Scientist: Let's begin with the starting design and how it sits. The target is ribonuclease VapC from Micrococcales, the toxin half of a toxin-antitoxin pair, and the sequence may be one domain of it.
Target: MTGTVVLDASAALALLIDPGPAGEQVAARLDGATVVAPDLLPYEVTNVLRRHRNAGRLSETEARLALDGLHALSIDLWPHAVLADRVWALGGNLSCYDAAYVALAERLGAVLLTADARIAGAPGVTCPVEVVELDR
Starting binder: MEEYEEELREALFEAFRQAQKERGRFLPFGELIEVYKEIEKLSKEELSEEELEEKVDEILEEFKKKGYPSFNRRRFLELVRYARRLRRR

The two are predicted to dock like this:
């Protein structure tokens, strides 16, 4: 079993809008995996797509297409209530947004897939973290 | 042109789903956005059928060089012809 992967917004965006090696890395990593995330994920992704559209980096249609891609992913979304105590405990070192992903990965014994290497080094993180290398 | 964009998105997404099925693996969705960009450019150009096929062949060669393998020639041509029909409505 390739196991369970917690997908954060940065890795999701690489899959959805990066045609290069970062997007391929995420696609390959998720193939055959059970994909999970906090129910925050769709809002974070939607907000970033909005910013790209507003900045002219994506057209209206391109942003909507990426959003369709998000909706087509079979992601098991987990509610805040299940994660809340651990999110609070991590709050000294992580934003609540980052802590939600870490808490879920710890709870499930799953790998956190992220493009943010700083999470891997953050104090208190006990889940394995795999870092997507963004294209440069 | 809201109806045009919705219909084109739907066709692109279905074509991408079929491409993943044919390859037996997940593909980076960002490649579909690149396909859309090229189809949109071609949908606006006044081109003979021969000119259209030549441009599609050029685009697919560039995609191949970049490692964007998602769409075969037939599928790409079907999508661009569809987009051009939609614009004429």
């Amino acid at each position: 079993m390739t196991g369970t992967v917690v997908l954060d917004a940065s890795a999701a965006l690489a899959l959805l809008i990066d045609p290069g090696p970062a997007g391929e890395q995420v696609a390959a990593r998720l193939d055959g995996a059970t994909v999970v995330a906090p129910d925050l994920l769709p809002y974070e992704v939607t907000n970033v797509l909005r910013r790209h559209r507003n900045a002219g980096r994506l057209s209206e249609t391109e942003a909507r297409l990426a959003l369709d891609g998000l909706h087509a992913l079979s992601i098991d979304l987990w509610p805040h209530a299940v994660l809340a105590d651990r999110v609070w405990a991590l709050g000294g070192n992580l934003s609540c947004y980052d802590a939600a992903y870490v808490a879920l990965a710890e709870r499930l014994g799953a790998v956190l897939l992220t493009a943010d290497a700083r999470i891997a080094g953050a104090p208190g993180v006990t889940c394995p973290v795999e870092v997507v290398e963004l294209d440069r | 042109m809201e109806e045009y964009e919705e219909e084109l998105r739907e066709a692109l997404f279905e074509a991408f789903r079929q491409a993943q099925k044919e390859r037996g693996r997940f593909l980076p969705f960002g490649e579909l956005i690149e396909v859309y960009k090229e189809i949109e450019k071609l949908s606006k150009e006044e081109l003979s059928e021969e000119e259209l096929e030549e441009k599609v062949d050029e685009i697919l060669e560039e995609f191949k060089k970049k490692g964007y393998p998602s769409f075969n020639r037939r599928r790409f041509l079907e999508l661009v012809r569809y987009a051009r029909r939609l614009r004429r409505r």

Colleague: Everything we say about structure or binding here is a model's prediction; no assay has measured any of it. The binder is a minibinder that lays two helices and the loop between them against the target. On helix 1, R9 pairs with the target's D68 and F13 touches A72. In the loop, R25 pairs with the target's E24, while F26 and P28 rest near A27. On helix 2, F29 sits over L16, L65 and G69, I33 touches I17 and E62, and Y36 touches T61 and E62. Further along, Y68 reaches P19.

Scientist: The first step combines R9N on helix 1, P28G in the loop and I33K on helix 2. Does R9N + P28G + I33K reduce binding to the target?

Colleague: Yes, the predictions show a large reduction, so the starting design remains the current lead. R9 had its charge pairing with D68, P28 touched G23, E24 and A27, and I33 offered a greasy surface to I17. With all three changed, the binder no longer has a dependable predicted placement, so the new contacts can't be read. Losing charge and greasy surface together may be the cause, but this step can't divide the blame.

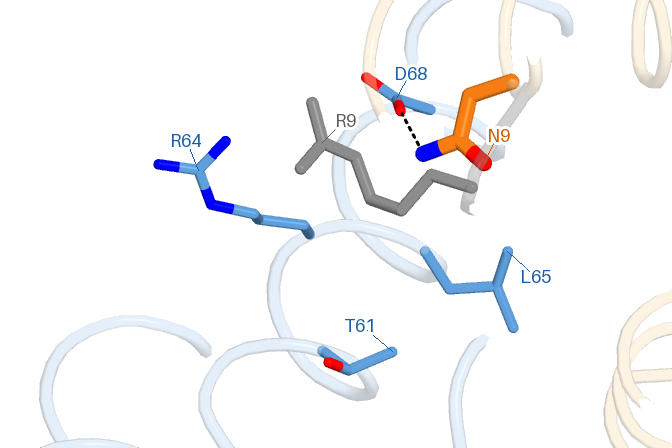
Close-up of R9N, with the old side chain in gray, the new one in orange and the target's T61, R64, L65 and D68 in blue. Only one of the repeated predictions is pictured each time, with dashes for its possible hydrogen bonds; the text counts only contacts that most of the models share.

Scientist: Next is G24E alone, in the loop just before R25. Is it true that G24E would leave binding to the target unaffected?

Colleague: No, binding would drop, by the prediction, and the lead stays put. The binder's G24 only grazes the target's D31, and E24 makes no lasting contact at all. A negative side chain near D31 is probably unwelcome, since like charges repel.

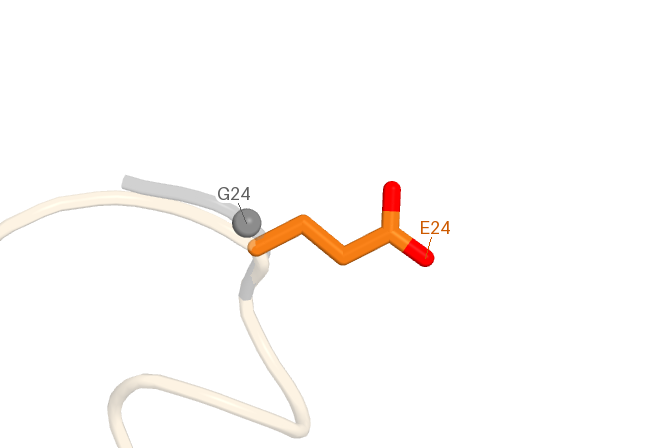
Close-up of G24E, where no target residue is close enough to be drawn.

Scientist: Now four mutations on the same lead: E5S and R9K on helix 1, F29Y and Y36T on helix 2. Does the E5S + R9K + F29Y + Y36T variant lose affinity for the target?

Colleague: Yes, affinity is predicted to be lost, and the lead is unchanged. S5 keeps the hydrogen bond to T61, and K9 keeps the pairing with D68 but no longer touches T61. Y29 holds its backbone bond to L15 but loses contact with L65 and A66. T36 gives up T61 and gains L65. Less contact from the smaller T36 may contribute, but the four aren't separated.

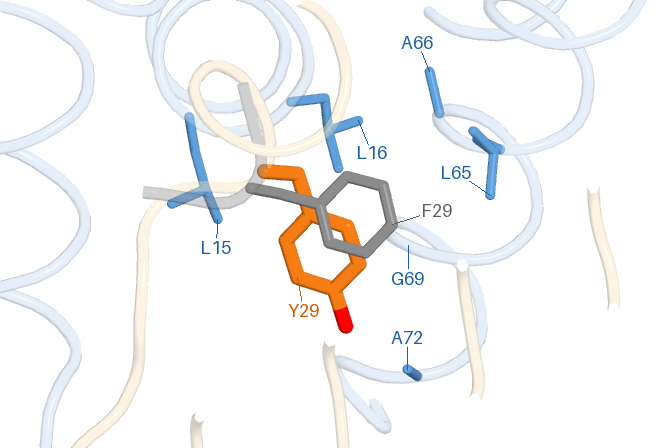
Close-up of F29Y with the target's L15, L16, L65, A66, G69 and A72.

Scientist: Then F26Y alone, in the loop. What happens to binding of the target when the binder carries F26Y?

Colleague: Binding probably stays level, so F26 is kept. Both rings touch the target's A27, L30 and D31. Y26 adds L73 but loses the backbone hydrogen bond to D31. Those two changes may roughly cancel.

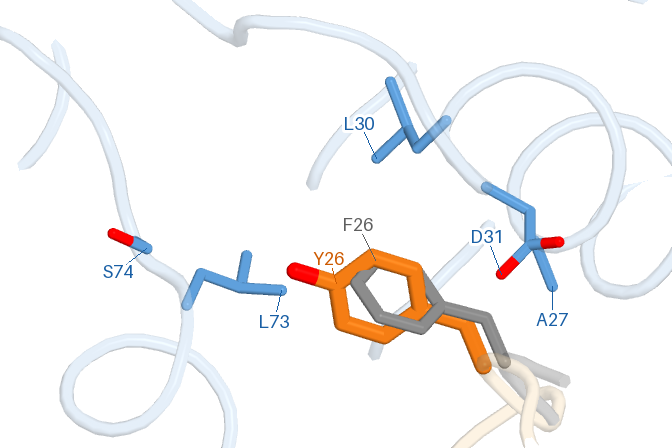
Close-up of F26Y with the target's A27, L30, D31, L73 and S74.

Scientist: Same position, different side chain. I'd be much obliged if you could tell me whether F26L improves the affinity of this binder for the target.

Colleague: Yes, affinity improves in the predictions, and F26L is carried into the current lead. L26 keeps the backbone bond to D31 and the contact with A27, swaps L30 for L73, and F29 loses its touch on L65. The contact list doesn't account for a gain. Perhaps a smaller, wholly greasy side chain simply suits this spot better than a ring.

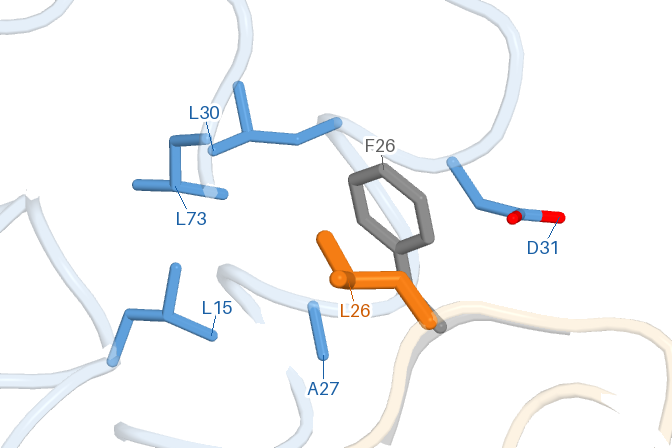
Close-up of F26L with the target's L15, A27, L30, D31 and L73.

Scientist: With L26 in place, the next step is Y68F, in the loop near P19. Does Y68F reduce binding to the target?

Colleague: No, binding is predicted to hold, without a gain, so Y68 stays. Either ring rests on P19. The tyrosine's hydroxyl had no listed partner, which may be why removing it costs nothing.

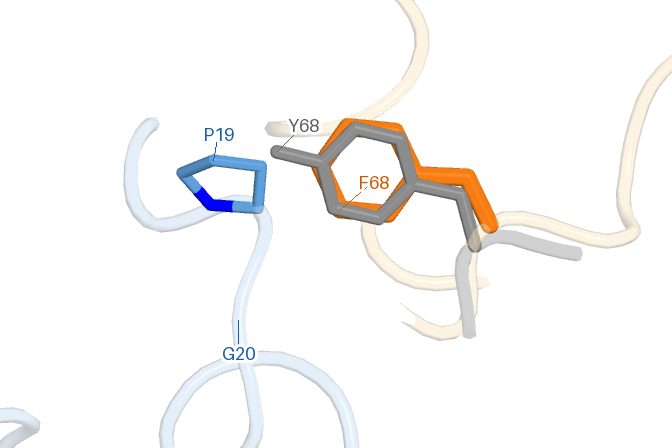
Close-up of Y68F with the target's P19 and G20.

Scientist: Now F13L on helix 1, R25F in the loop and L32K on helix 2. Is it true that F13L + R25F + L32K would leave binding to the target unaffected?

Colleague: No, binding would drop a long way, by the prediction, and the lead stands. F13 had been touching D68 and A72, R25 pairing with E24, and L32 touching L65. Afterwards the binder has no dependable placement. The set removes a ring, a charge pairing and a greasy contact, any of which could matter; which one does is unknown.

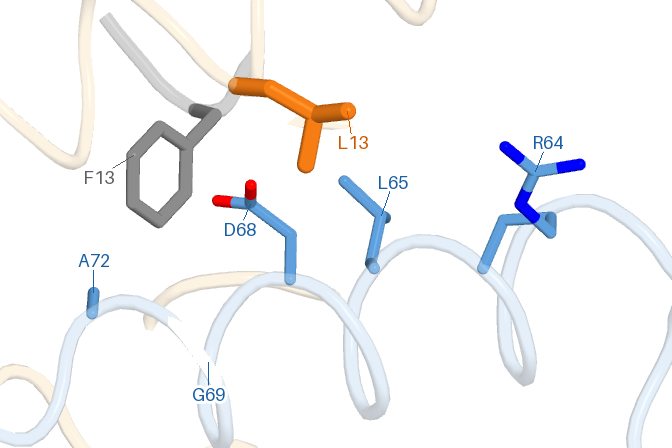
Close-up of F13L with the target's R64, L65, D68, G69 and A72.

Scientist: Next, L27M in the loop, G30S at the start of helix 2, and Y68V. Does the L27M + G30S + Y68V variant lose affinity for the target?

Colleague: Yes, the model expects affinity to be lost, so none of the three is kept. M27 grazes L15 and A27 just as L27 did. S30 keeps G30's backbone bonds to L15 and L16 and adds contacts with I17 and D18, including a hydrogen bond. V68, however, loses P19. The smaller valine may not reach it, though the step doesn't prove that V68 is to blame.

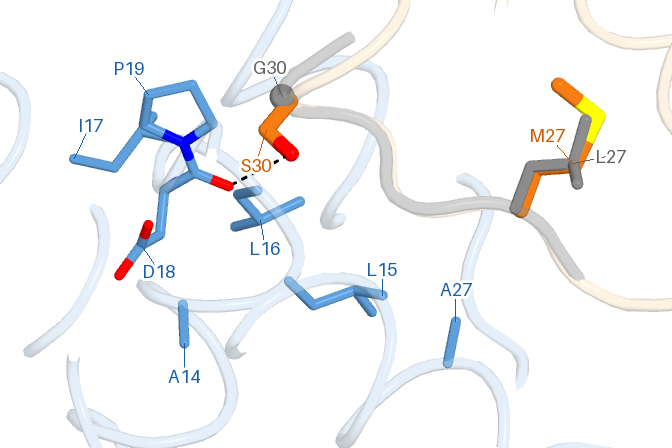
Close-up of G30S and L27M with the target's A14, L15, L16, I17, D18, P19 and A27.

Scientist: Four more on the same lead: R9D on helix 1, G30W and Y36H on helix 2, and Y68W in the loop. What happens to binding of the target when the binder carries R9D + G30W + Y36H + Y68W?

Colleague: Binding probably deteriorates badly, and the lead is unchanged. D9 now pairs with the target's R64 instead of D68. W30 gains I17, D18 and P19 but loses the backbone bond to L15's neighbour, or rather keeps only the one to L16. H36 adds a hydrogen bond to E62, while W68 loses P19. Placing an acid near the target's acidic D68 is a likely problem, but the four come as a package.

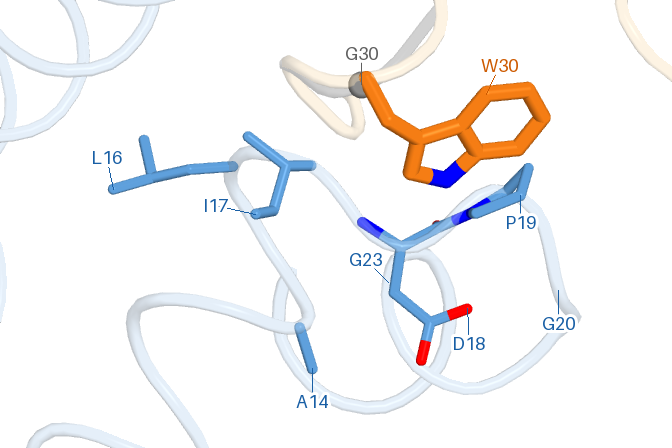
Close-up of G30W with the target's A14, L16, I17, D18, P19, G20 and G23.

Scientist: Next come E5N on helix 1, P28N in the loop, F29Y on helix 2, and P69S in the loop beside Y68. I'd be much obliged if you could tell me whether E5N + P28N + F29Y + P69S improves the affinity of this binder for the target.

Colleague: Yes, affinity improves in the predictions, and all four join the current lead. N28 still touches G23 and E24, and its side chain now hydrogen-bonds to the backbone of D18 and P19. Y29 keeps F29's contacts with L15, L16 and G69. N5 loses the hydrogen bond to T61, and position 69 touches nothing before or after. The polar N28 finding backbone partners is the most visible gain, but the credit remains shared.

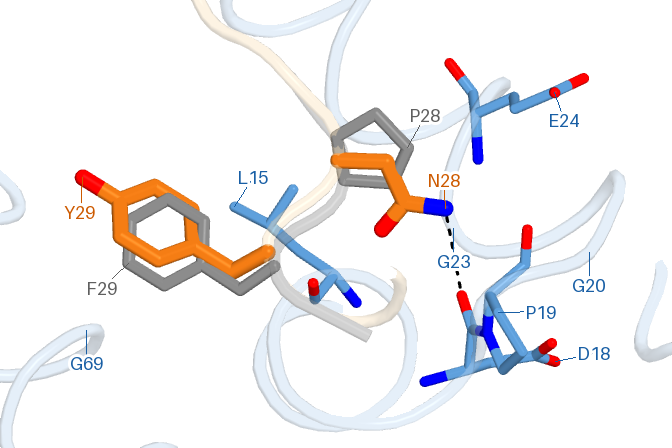
Close-up of P28N and F29Y with the target's L15, D18, P19, G20, G23, E24 and G69.

Scientist: On that new lead, R17E on helix 1, K37R on helix 2 and Y68R in the loop. Does R17E + K37R + Y68R reduce binding to the target?

Colleague: No, it is predicted to increase it, and all three are carried forward. K37 only touched E62; R37 forms a salt bridge with it and hydrogen-bonds to the backbone of R57. R68 still rests on P19 and adds a hydrogen bond to its backbone. E17 merely grazes A72. The two arginines' added polar contacts are a plausible reason, though the mutations weren't tested apart.

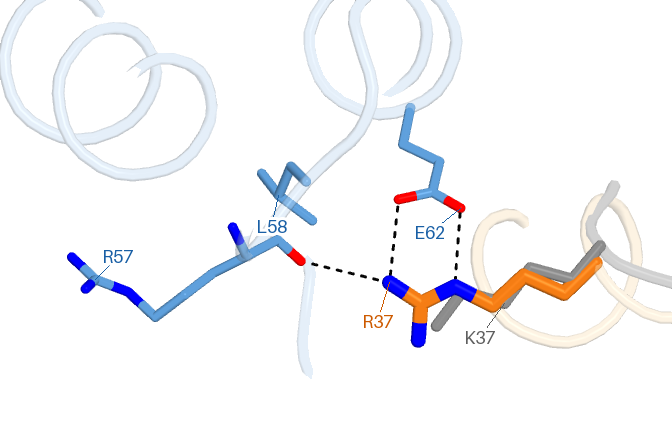
Close-up of K37R with the target's R57, L58 and E62.

Scientist: Now R9S on helix 1, with L26V and L27F in the loop. Is it true that R9S + L26V + L27F would leave binding to the target unaffected?

Colleague: No, binding would drop sharply, by the prediction, so the lead keeps R9, L26 and L27. S9 loses the pairing with D68 and only grazes T61 and L65. V26 keeps the backbone bond to D31 but loses L30, and F27 changes little. The small, uncharged S9 can't replace arginine's charge, which may explain much of it, but V26 could share the blame.

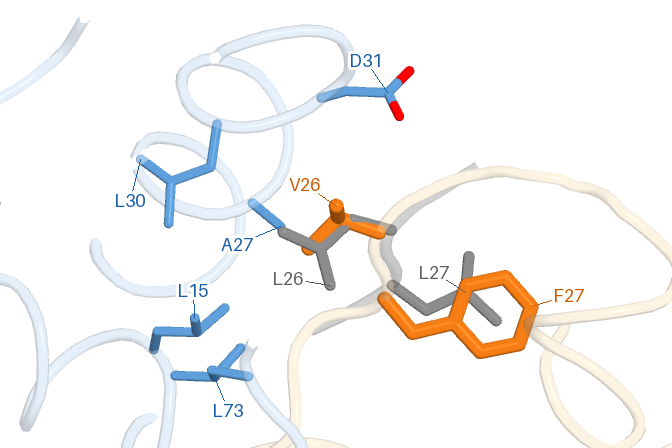
Close-up of L26V and L27F with the target's L15, A27, L30, D31 and L73.

Scientist: Something away from the interface: E45M and E46G in a loop, and F76M on helix 4. Does the E45M + E46G + F76M variant lose affinity for the target?

Colleague: No, affinity is predicted to be preserved, but not raised, so the lead stays as it is. None of the three positions touches the target before or after, which fits the flat result.

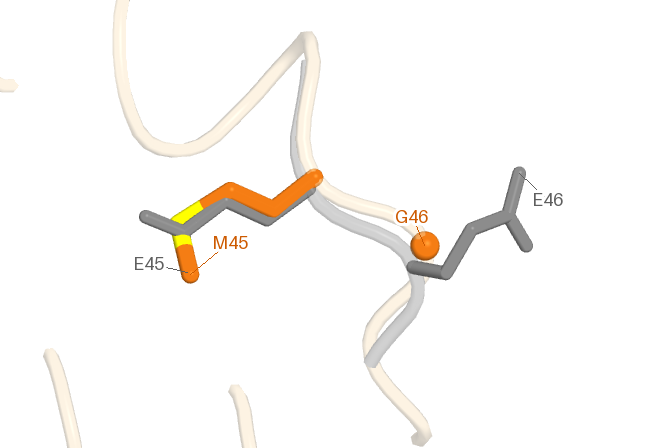
Close-up of E45M and E46G, where no target residue is close enough to be drawn.

Scientist: Back to helix 2, with E31A alone. What happens to binding of the target when the binder carries E31A?

Colleague: Binding probably stays level, and E31 is retained. The binder's E31 sits near the target's E24, like charge facing like. A31 removes that and grazes P19, but R25 loses its salt bridge with E24 while S69 gains hydrogen bonds there. These shifts may offset one another.

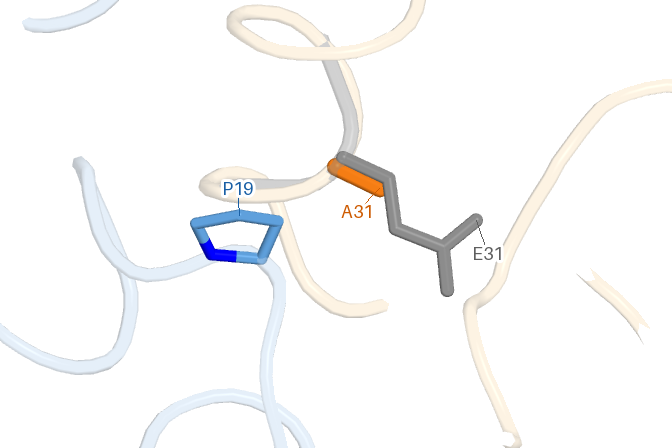
Close-up of E31A with the target's P19.

Scientist: And Q18E, near the end of helix 1? I'd be much obliged if you could tell me whether Q18E improves the affinity of this binder for the target.

Colleague: No, affinity is steady in the predictions, and Q18 stays. Neither side chain has a lasting contact with the target, so there is little for the added charge to act on.

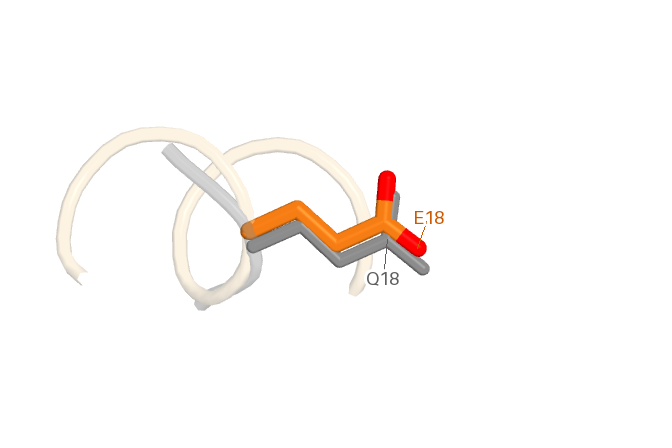
Close-up of Q18E, where no target residue is close enough to be drawn.

Scientist: Now R9N by itself, on the current lead. Does R9N reduce binding to the target?

Colleague: Yes, it is predicted to reduce it, so R9 stays. R9 touches T61, R64 and L65 and pairs with D68; N9 keeps only L65. Y4 picks up E60, T61 and R64, yet that doesn't make up the loss. Asparagine has no charge to offer D68, the likeliest reason.

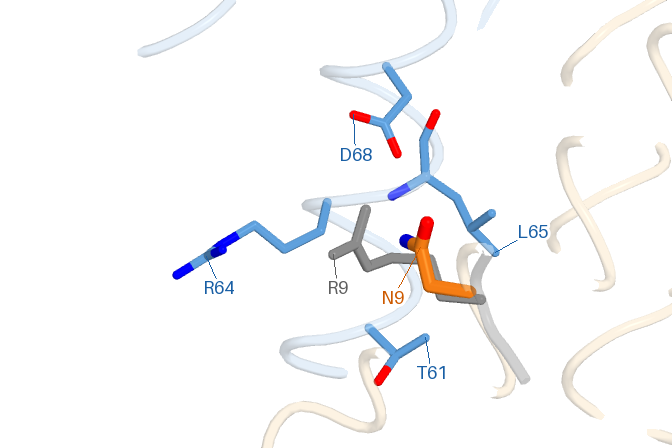
Close-up of R9N with the target's T61, R64, L65 and D68.

Scientist: So which design is best overall?

Colleague: The lead that came out of the R17E + K37R + Y68R step. It carries F26L, E5N, P28N, F29Y, P69S, R17E, K37R and Y68R, and is predicted to bind far better than the starting design.
Best design: MEEYNEELREALFEAFEQAQKERGRLLNYGELIEVYREIEKLSKEELSEEELEEKVDEILEEFKKKGRSSFNRRRFLELVRYARRLRRR

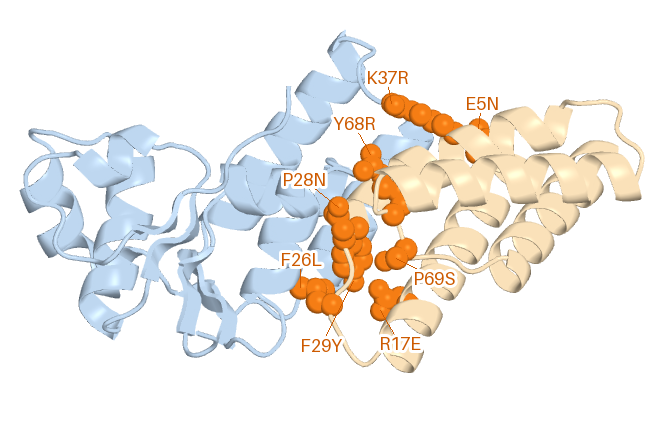
The whole complex, with the target in pale blue, the binder in pale orange and the side chains that differ from the start as orange spheres.

Scientist: What does this target want from a binder, then?

Colleague: The predictions favor a long, positive side chain at position 9, facing D68. Asparagine alone is worse there, and the groups carrying lysine, serine or aspartate all fall too. At 26 they favor leucine: phenylalanine and tyrosine are level with each other and behind it, and valine appears only in a group that fails.

The other lessons are less certain. Asparagine at 28 and arginines at 37 and 68 reach the target's backbone, and R37 also pairs with E62, but all three arrived in groups. At 29, tyrosine sits in one losing group and one winning one, so an aromatic ring seems acceptable. Keeping F13, G30 and Y36 is the cautious choice, since every group that changes them does worse.

As for what to avoid, don't give up the charge facing D68, and don't add an acid at 24, near D31. Changes at positions that don't touch the target, such as 18 and 45, are predicted to do little.